Edits to a nanobody modelled against the sulfur relay protein TusB/DsrH

The binder, a 121-residue nanobody, covers a surface of Alcanivoracaceae TusB/DsrH made up of a helix, the C-terminal strand and neighbouring acidic loops. All structures and binding outcomes here are computed, and none has been measured. Numbering runs sequentially along each chain rather than following an antibody scheme.

Target sequence: MSTLHLVAFSPSRTDLLAQVAACLGENDEVVLLEAGVFIAGNAAACATFTGTRCYVLQDETVLAADGMAAIDWATLIALTESHPRCLSWWP

Starting binder, the initial lead: QVQLVESGGGLVQAGGSLRLSCAASGYDDDRLIVGWFRQAPGKEREGVAAMLAGGRRTLYADSVKGRFTISRDKGKNTVYLQMDSLKPEDTATYYCAAVSAGYLGISTTQWGQGTQVTVSS

The predicted pose of the binder on its target:
């Protein structure tokens, strides 16, 4: 079973990063959104997702890091529909 | 369970305005990412606008930037799409979609039934 994780907290929340890391399965995927987009620019926080396919919900203020695809609203919804389970992580 | 009900569609002349509403019944404490899609006959579904939880960020398709505005009523479960300077190309069925965080952080995606917008030249 693959889970899509919607990560909406800033990289300063190392407590929440640890919780996500504990829940990541081998075939899980991550979407960074809200304050979570800043994880893409933070090397220590980004290391949490090494080996995990990550996407960044595109907005004008954030460019995707290397190895992360920027996605739009339509792609976000398509991802939520293609995963049997979605979990969201908020501050 | 969140249920979405769209309203406000109709027939309008080009250059006119219309406001769509999306009422999210059954939502109390969930975080909500809400947006609009549209689909015209013979075309693929297109993302139009989205509002992220907290209202700090909005996303717009290039084709509607500067003409459409997504907003929400504070403390209400209602999201609006204000459509100004409408063009015949905006004719479509408009759908509301939401991703909510439910019990234990489990998220679900919900779709409304759609409301027709027709822009006459």
């Amino acid at each position: 079973m693959s889970t899509l994780h919607l990560v909406a907290f800033s990289p300063s929340r190392t407590d929440l990063l640890a919780q996500v890391a504990a829940c990541l399965g081998e075939n899980d995927e991550v979407v960074l959104l809200e304050a979570g987009v800043f994880i893409a620019g933070n090397a220590a926080a980004c290391a949490t997702f090494t080996g995990t396919r990550c996407y960044v919900l595109q907005d004008e203020t954030v460019l995707a890091a290397d190895g992360m695809a920027a996605i739009d609203w339509a792609t976000l919804i398509a991802l939520t529909e293609s995963h049997p389970r979605c979990l969201s992580w908020w501050p | 369970q969140v249920q979405l009900v769209e309203s406000g569609g109709g027939l309008v002349q080009a250059g006119g305005s219309l406001r769509l509403s999306c009422a999210a019944s059954g939502y109390d404490d969930d975080r909500l990412i809400v947006g609009w899609f549209r689909q015209a006959p013979g075309k693929e579904r297109e993302g139009v606008a989205a509002m992220l939880a907290g209202g700090r960020r909005t996303l717009y398709a290039d084709s509607v930037k500067g003409r459409f505005t997504i907003s929400r009523d504070k403390g209400k479960n209602t999201v609006y799409l204000q459509m100004d300077s409408l063009k015949p190309e905006d004719t479509a069925t408009y759908y509301c979609a939401a991703v909510s965080a439910g019990y234990l952080g489990i998220s679900t995606t919900q779709w409304g039934q759609g409301t027709q917008v027709t822009v006459s030249s």

Step 1. R31V/A50P/S107L is expected to weaken binding greatly. In the current lead, CDR1 Arg31 rests on target Trp90 and CDR2 Ala50 on target Trp73, while CDR3 Ser107 pairs backbones with target Cys86 and hydrogen-bonds to target Ser88. The variant has no reliable placement. Leucine may crowd the strand pairing, or proline may distort the binder.

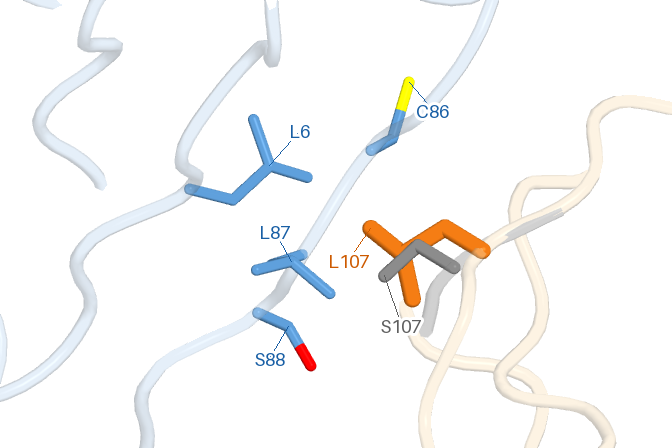
S107L near target Leu6, Cys86, Leu87 and Ser88, with the old side chain gray, the new one orange and target residues blue. Each close-up shows one of several predicted models, with close polar atoms joined by dashes; only those that persist from model to model count as bonds in the text.

Step 2. L52N/R56D/S107W appears highly detrimental to predicted binding, leaving the pose uncertain. In CDR2, Leu52 lies against target Glu34 and Leu57, whereas Arg56 has no lasting partner. Asparagine gives up nonpolar surface, aspartate adds negative charge facing an acidic region, and tryptophan may not fit beside target Cys86.

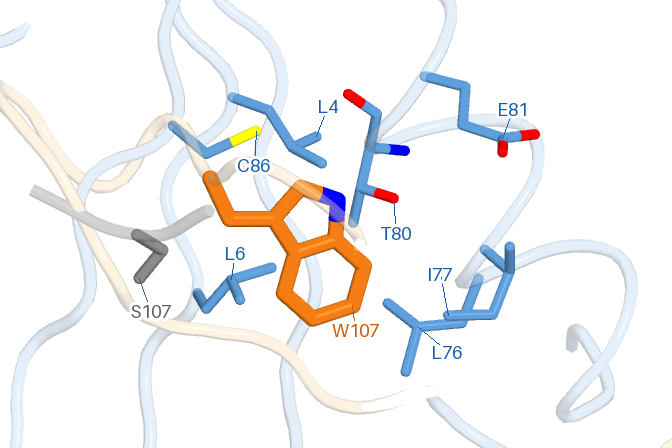
S107W overlaid on the lead's pose, near target Leu6, Leu76, Thr80 and Cys86.

Step 3. The binder receives G35S/S107V, and the predicted outcome is a steep decline. CDR1 Gly35 only grazes target Trp73 in the lead, and the variant cannot be placed with confidence. Even valine may be too wide at 107, although serine at 35 could equally be responsible.

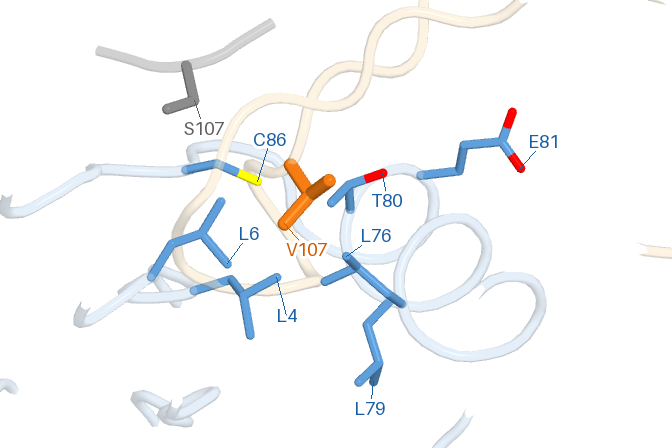
S107V overlaid on the lead's pose, near target Leu6, Thr80 and Cys86.

Step 4. Consider A50S/R57K/S107K. Relative to the current lead, predicted affinity is sharply lowered, and no dependable complex forms. CDR2 Arg57 normally makes a salt bridge with target Asp59, which lysine could in principle preserve. The likelier liabilities are a hydroxyl against target Trp73 and a long, charged side chain at 107.

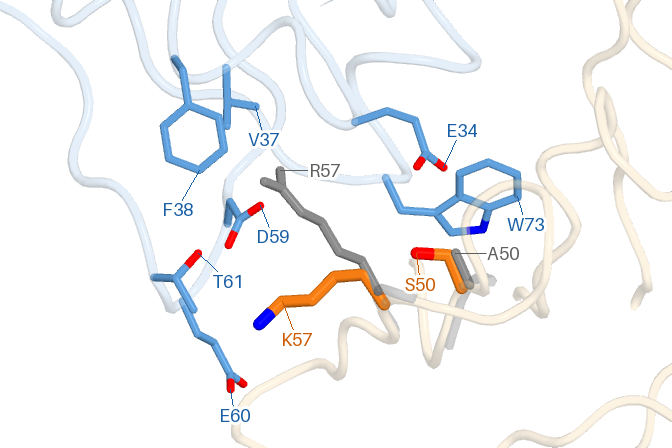
R57K and A50S with target Glu34, Asp59, Glu60 and Trp73.

Step 5. In the predictions, G54L appears to boost binding. CDR2 Gly54 has no persistent contact, but leucine settles against target Glu34, Trp90 and Pro91 and adds a backbone hydrogen bond to that glutamate. The gain belongs to this edit alone and probably comes from covering the nonpolar tryptophan and proline rings. The variant becomes the current lead.

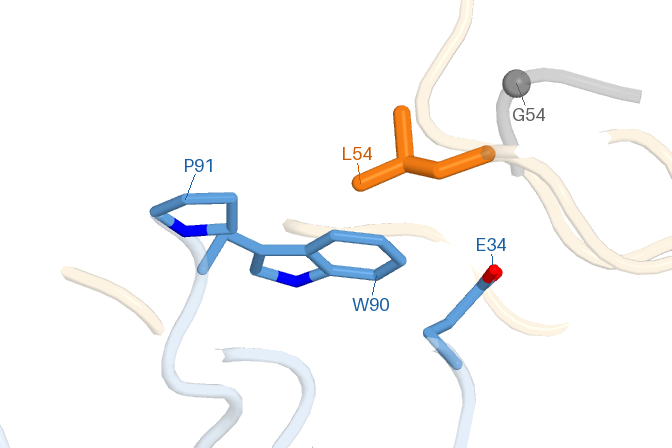
G54L with target Glu34, Trp90 and Pro91.

Step 6. G35A/L52V is expected to weaken binding severely, with no well-defined pose. Alanine adds a methyl group near target Trp73, and valine shortens the side chain that meets target Glu34. Both are modest substitutions, suggesting that at least one site needs a close fit.

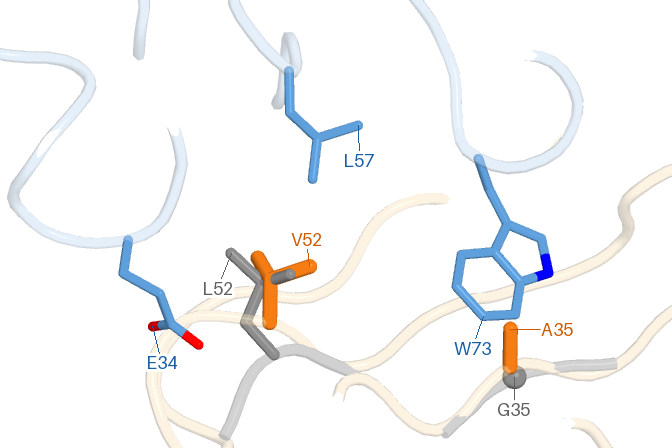
L52V and G35A overlaid on the lead's pose, with target Glu34, Leu57 and Trp73.

Step 7. A50G/A53V appears very detrimental to modelled binding. CDR2 Ala53 contacts target Trp90 and hydrogen-bonds through its backbone to target Glu34, and branching here may disturb that arrangement. Glycine at 50 also removes the methyl group facing target Trp73. With no trustworthy pose, these explanations cannot be separated.

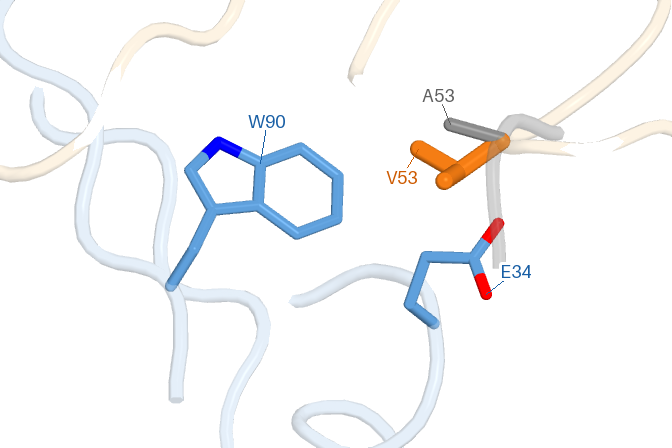
A53V with target Glu34 and Trp90.

Step 8. The lead is changed by L52H/L54G/I106V, and the computed outcome is a large decline. The reversion removes the leucine covering target Trp90 and Pro91, while histidine places a polar ring by target Glu34. CDR3 Ile106 only brushes target Cys86 and Leu87, so CDR2 is the likelier reason that the pose becomes unreliable.

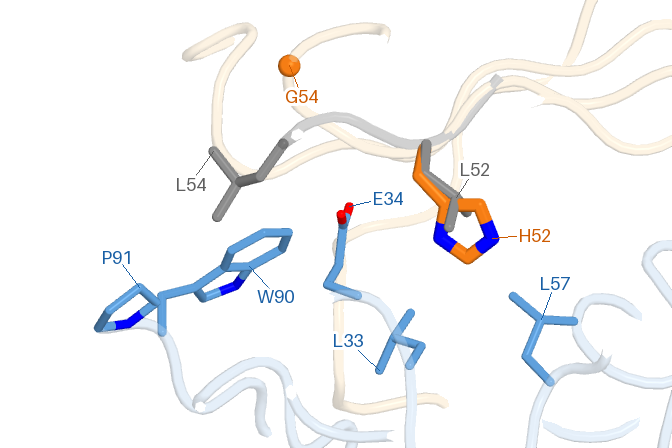
L52H and L54G overlaid on the lead's pose, with target Glu34, Leu57, Trp90 and Pro91.

Step 9. Consider G35P/L52G/G105K. Predicted affinity falls far below that of the current lead, and the binder finds no settled position. CDR3 Gly105 pairs backbones with target Ser88, possibly in a conformation that suits only glycine. Proline at 35 may also strain the fold, and glycine at 52 removes the side chain meeting target Glu34.

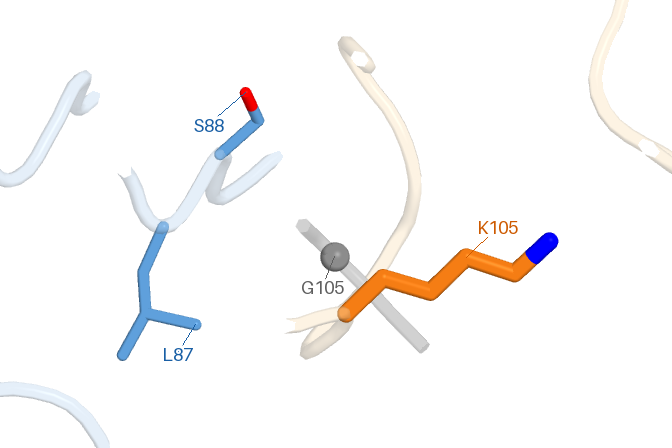
G105K with target Leu87 and Ser88.

Step 10. In the predictions, V99L/S107A appears to boost binding. CDR3 Val99 scarcely reaches the target, whereas the longer leucine nestles against target Leu6, Leu76 and Thr80. Ala107 keeps the backbone pairing with target Cys86 but gives up the hydrogen bond to target Ser88, and binder Leu54 loses contact with target Pro91. Better hydrophobic filling plausibly outweighs these losses, and both edits are carried forward.

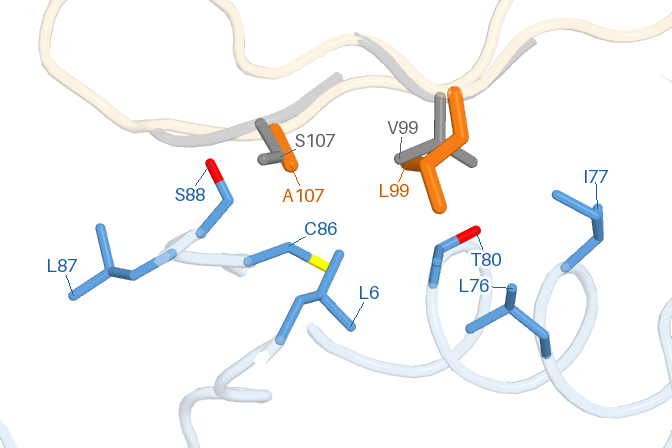
S107A and V99L with target Leu6, Leu76, Thr80, Cys86 and Ser88.

Step 11. L52Y/G105I/T109N is expected to weaken binding markedly, leaving no credible pose. CDR3 Thr109 leans on target Ile77 and hydrogen-bonds to target Thr80, a dual role that asparagine may fill poorly. Isoleucine at 105 could obstruct pairing with target Ser88, and tyrosine adds bulk beside target Glu34.

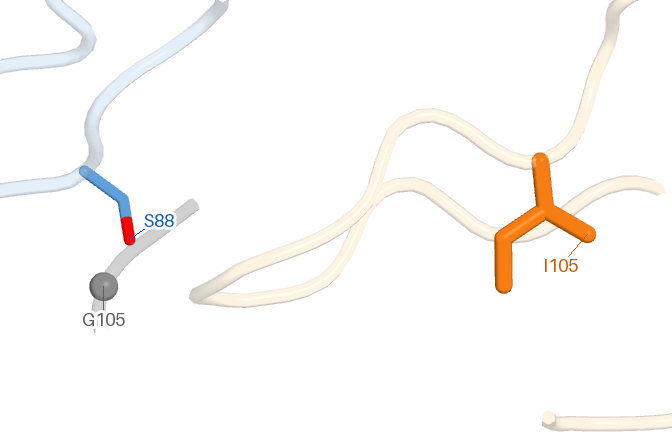
G105I overlaid on the lead's pose, beside target Ser88.

Step 12. L52F/L54F appears detrimental to predicted binding. Phe52 extends from target Glu34 to Leu33 and Leu57, but Phe54 retains only target Trp90. Backbone hydrogen bonds from binder positions 53 and 54 to target Glu34 disappear, as does one from binder Trp36 to target Trp73. Binder Leu32 replaces Arg31 against target Trp90. The larger rings seem to shift the loops at the expense of hydrogen bonding.

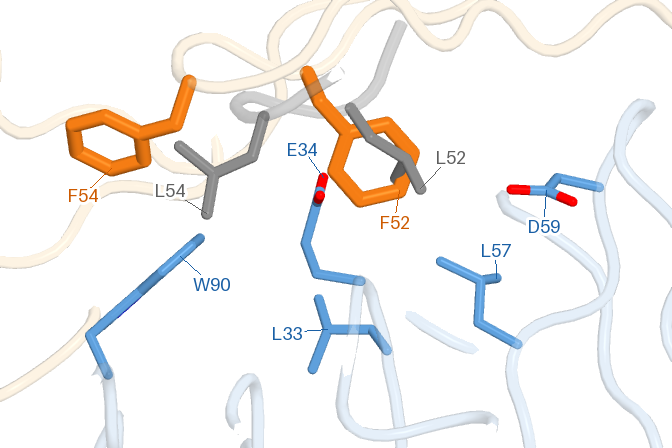
L52F and L54F with target Leu33, Glu34, Leu57 and Trp90.

Step 13. The binder receives R57M/A107S, and the predicted outcome is a decline. Methionine only skims target Leu57, forfeiting the arginine's salt bridge to target Asp59 and hydrogen bond to the target Glu34 backbone. Ser107 regains its bond to target Ser88, and binder Leu52 regains target Leu57. Losing the positive charge is the likelier cause, though it is not isolated.

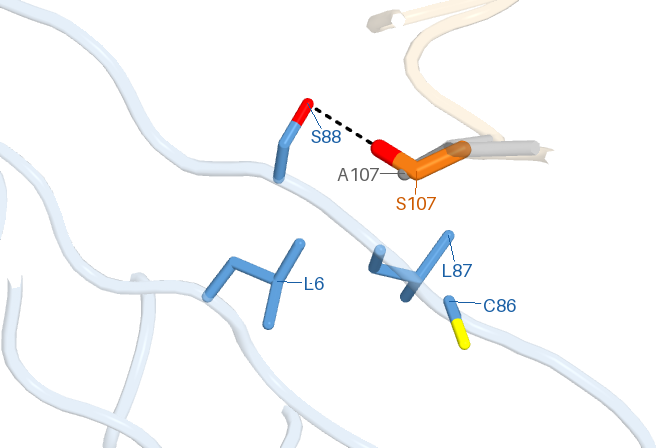
A107S with target Leu6, Cys86, Leu87 and Ser88.

Step 14. Consider L52H/A101Y/A107F. Against the current lead, predicted affinity is drastically lowered, and the placement is uncertain. CDR3 Ala101 touches target Trp90 and hydrogen-bonds through its backbone to target Ser88. Rings at 101 and 107 may hold CDR3 away from the target strand, and histidine again replaces Leu52.

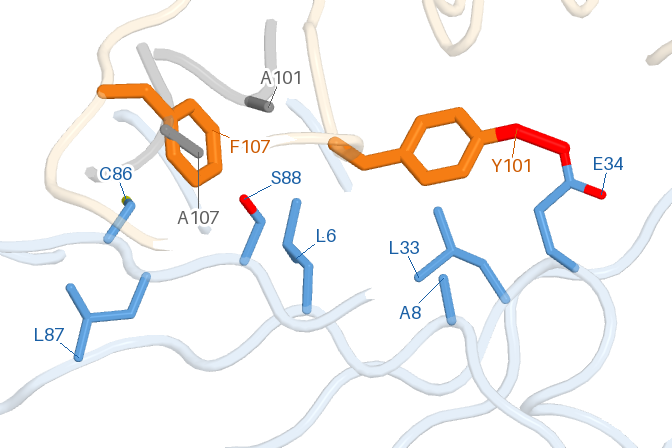
A107F and A101Y with target Leu6, Leu33, Cys86 and Ser88.

Step 15. In the predictions, G55S/A101Q/I106E appears to boost binding. CDR2 position 55, previously without a steady partner, now hydrogen-bonds to target Glu34 through both backbone and side chain. Glu106 turns a marginal contact into a salt bridge with target Arg85, and binder Leu54 recovers target Pro91. Gln101 meets target Ser88 and Trp90 more loosely than alanine does. The new polar pairs probably account for the gain, and all three edits enter the lead.

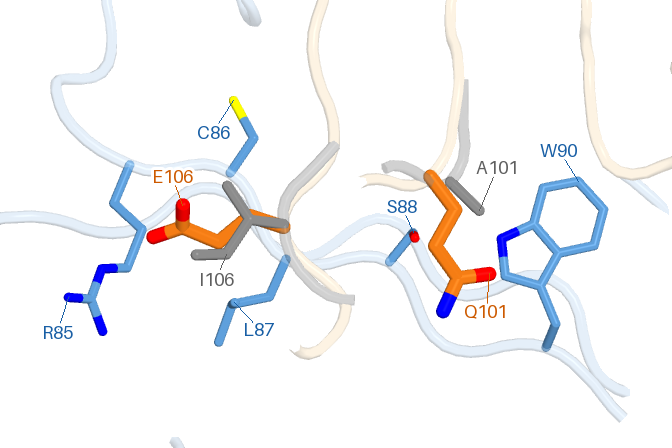
I106E and A101Q with target Arg85, Leu87, Ser88 and Trp90.

Step 16. A53G is expected to leave binding essentially as is. Glycine loses the contact with target Trp90 but keeps the backbone hydrogen bond to target Glu34, while binder Arg57 gains contact with target Glu60. The methyl group thus seems dispensable. The lead retains alanine.

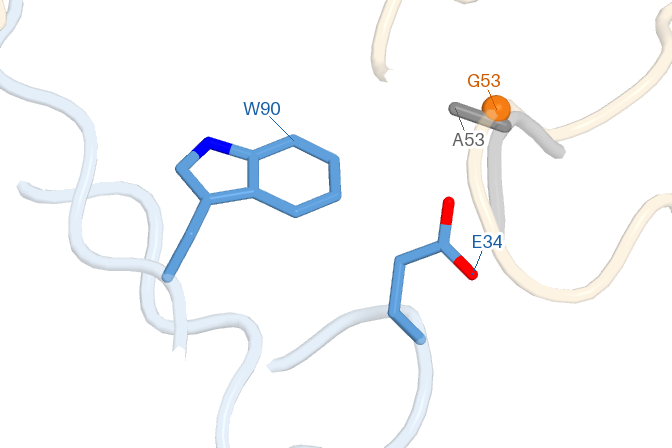
A53G with target Glu34 and Trp90.

Step 17. S55R/L59A/T109K appears strongly detrimental to modelled binding, with no convincing pose. The edits remove the hydroxyls bonded to target Glu34 and Thr80 and truncate CDR2 Leu59, which covers target Leu57 and Asp59. Although acidic target residues lie nearby, long basic side chains may fit poorly in place of these small ones.

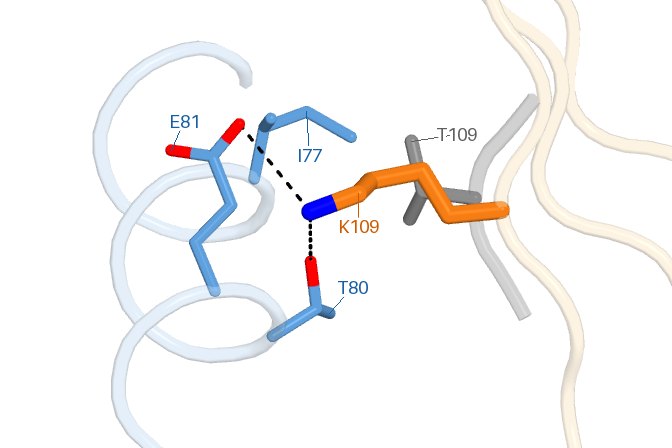
T109K with target Ile77, Thr80 and Glu81.

Step 18. The lead is changed by L32I/G102D/L104R, and the computed outcome is an improvement. CDR1 position 32 and CDR3 position 102 make no consistent contact before or after, and CDR3 position 104 loses a glancing one with target Leu87. Elsewhere, binder Thr58 gains backbone pairing with target Glu60, and binder Gln101 hydrogen-bonds to target Ser88 and rests on Trp90. Direct contacts do not explain the gain, which may reflect altered loop shape. All three edits are kept.

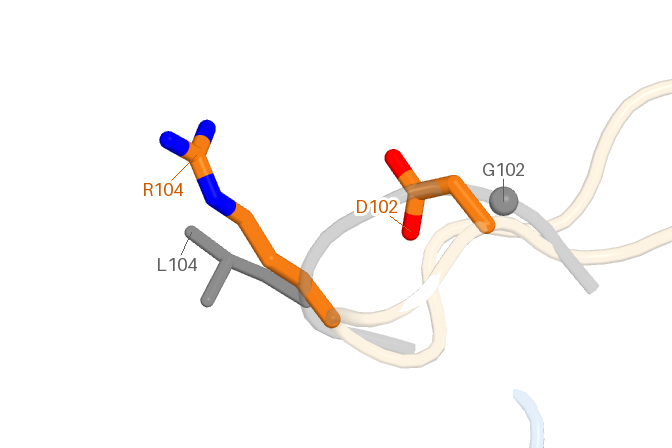
L104R and G102D, with no target residue close enough to be drawn.

The best design overall is that of step 18, carrying L32I/G54L/G55S/V99L/A101Q/G102D/L104R/I106E/S107A. It has a confidently modelled interface and is predicted to bind far better than the start.

Final binder sequence: QVQLVESGGGLVQAGGSLRLSCAASGYDDDRIIVGWFRQAPGKEREGVAAMLALSRRTLYADSVKGRFTISRDKGKNTVYLQMDSLKPEDTATYYCAALSQDYRGEATTQWGQGTQVTVSS

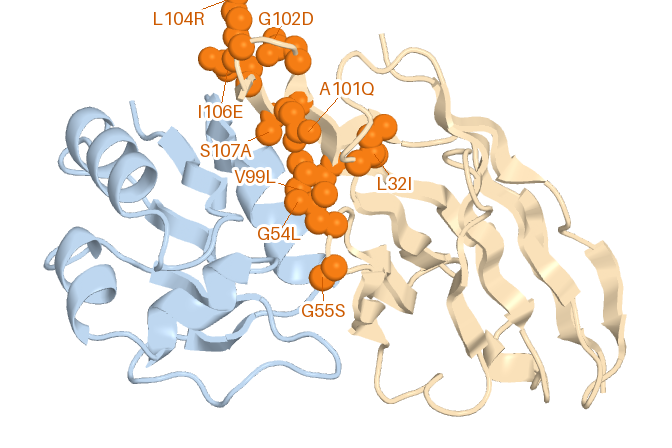
The final complex, with the target pale blue, the binder pale orange and side chains that differ from the start as orange spheres.

The predictions favor a binder that pairs CDR3 with the target strand at Cys86 and Ser88, using glycine at 105 and alanine or serine at 107. They favor leucine at binder position 99 against target Leu6, Leu76 and Thr80, and at 54 over target Trp90 and Pro91. Target Glu34 is best served by Leu52, a small residue at 53, Ser55 and CDR2 backbone hydrogen bonds, and target Asp59 by Arg57 and Leu59. Binder Phe37, Ala50, Thr109 and Trp111 cover the target helix from Trp73 to Glu81 in every lead. Glutamate at 106 is compatible, though its salt bridge is not evident in the final model.

The predictions disfavor larger side chains at 105 and 107, aromatic rings at 52 and 54, loss of the charge at 57, and the replacements tried at 35, 50, 52 and 109. These cautions come from combined edits, so the cost of each individual substitution remains uncertain.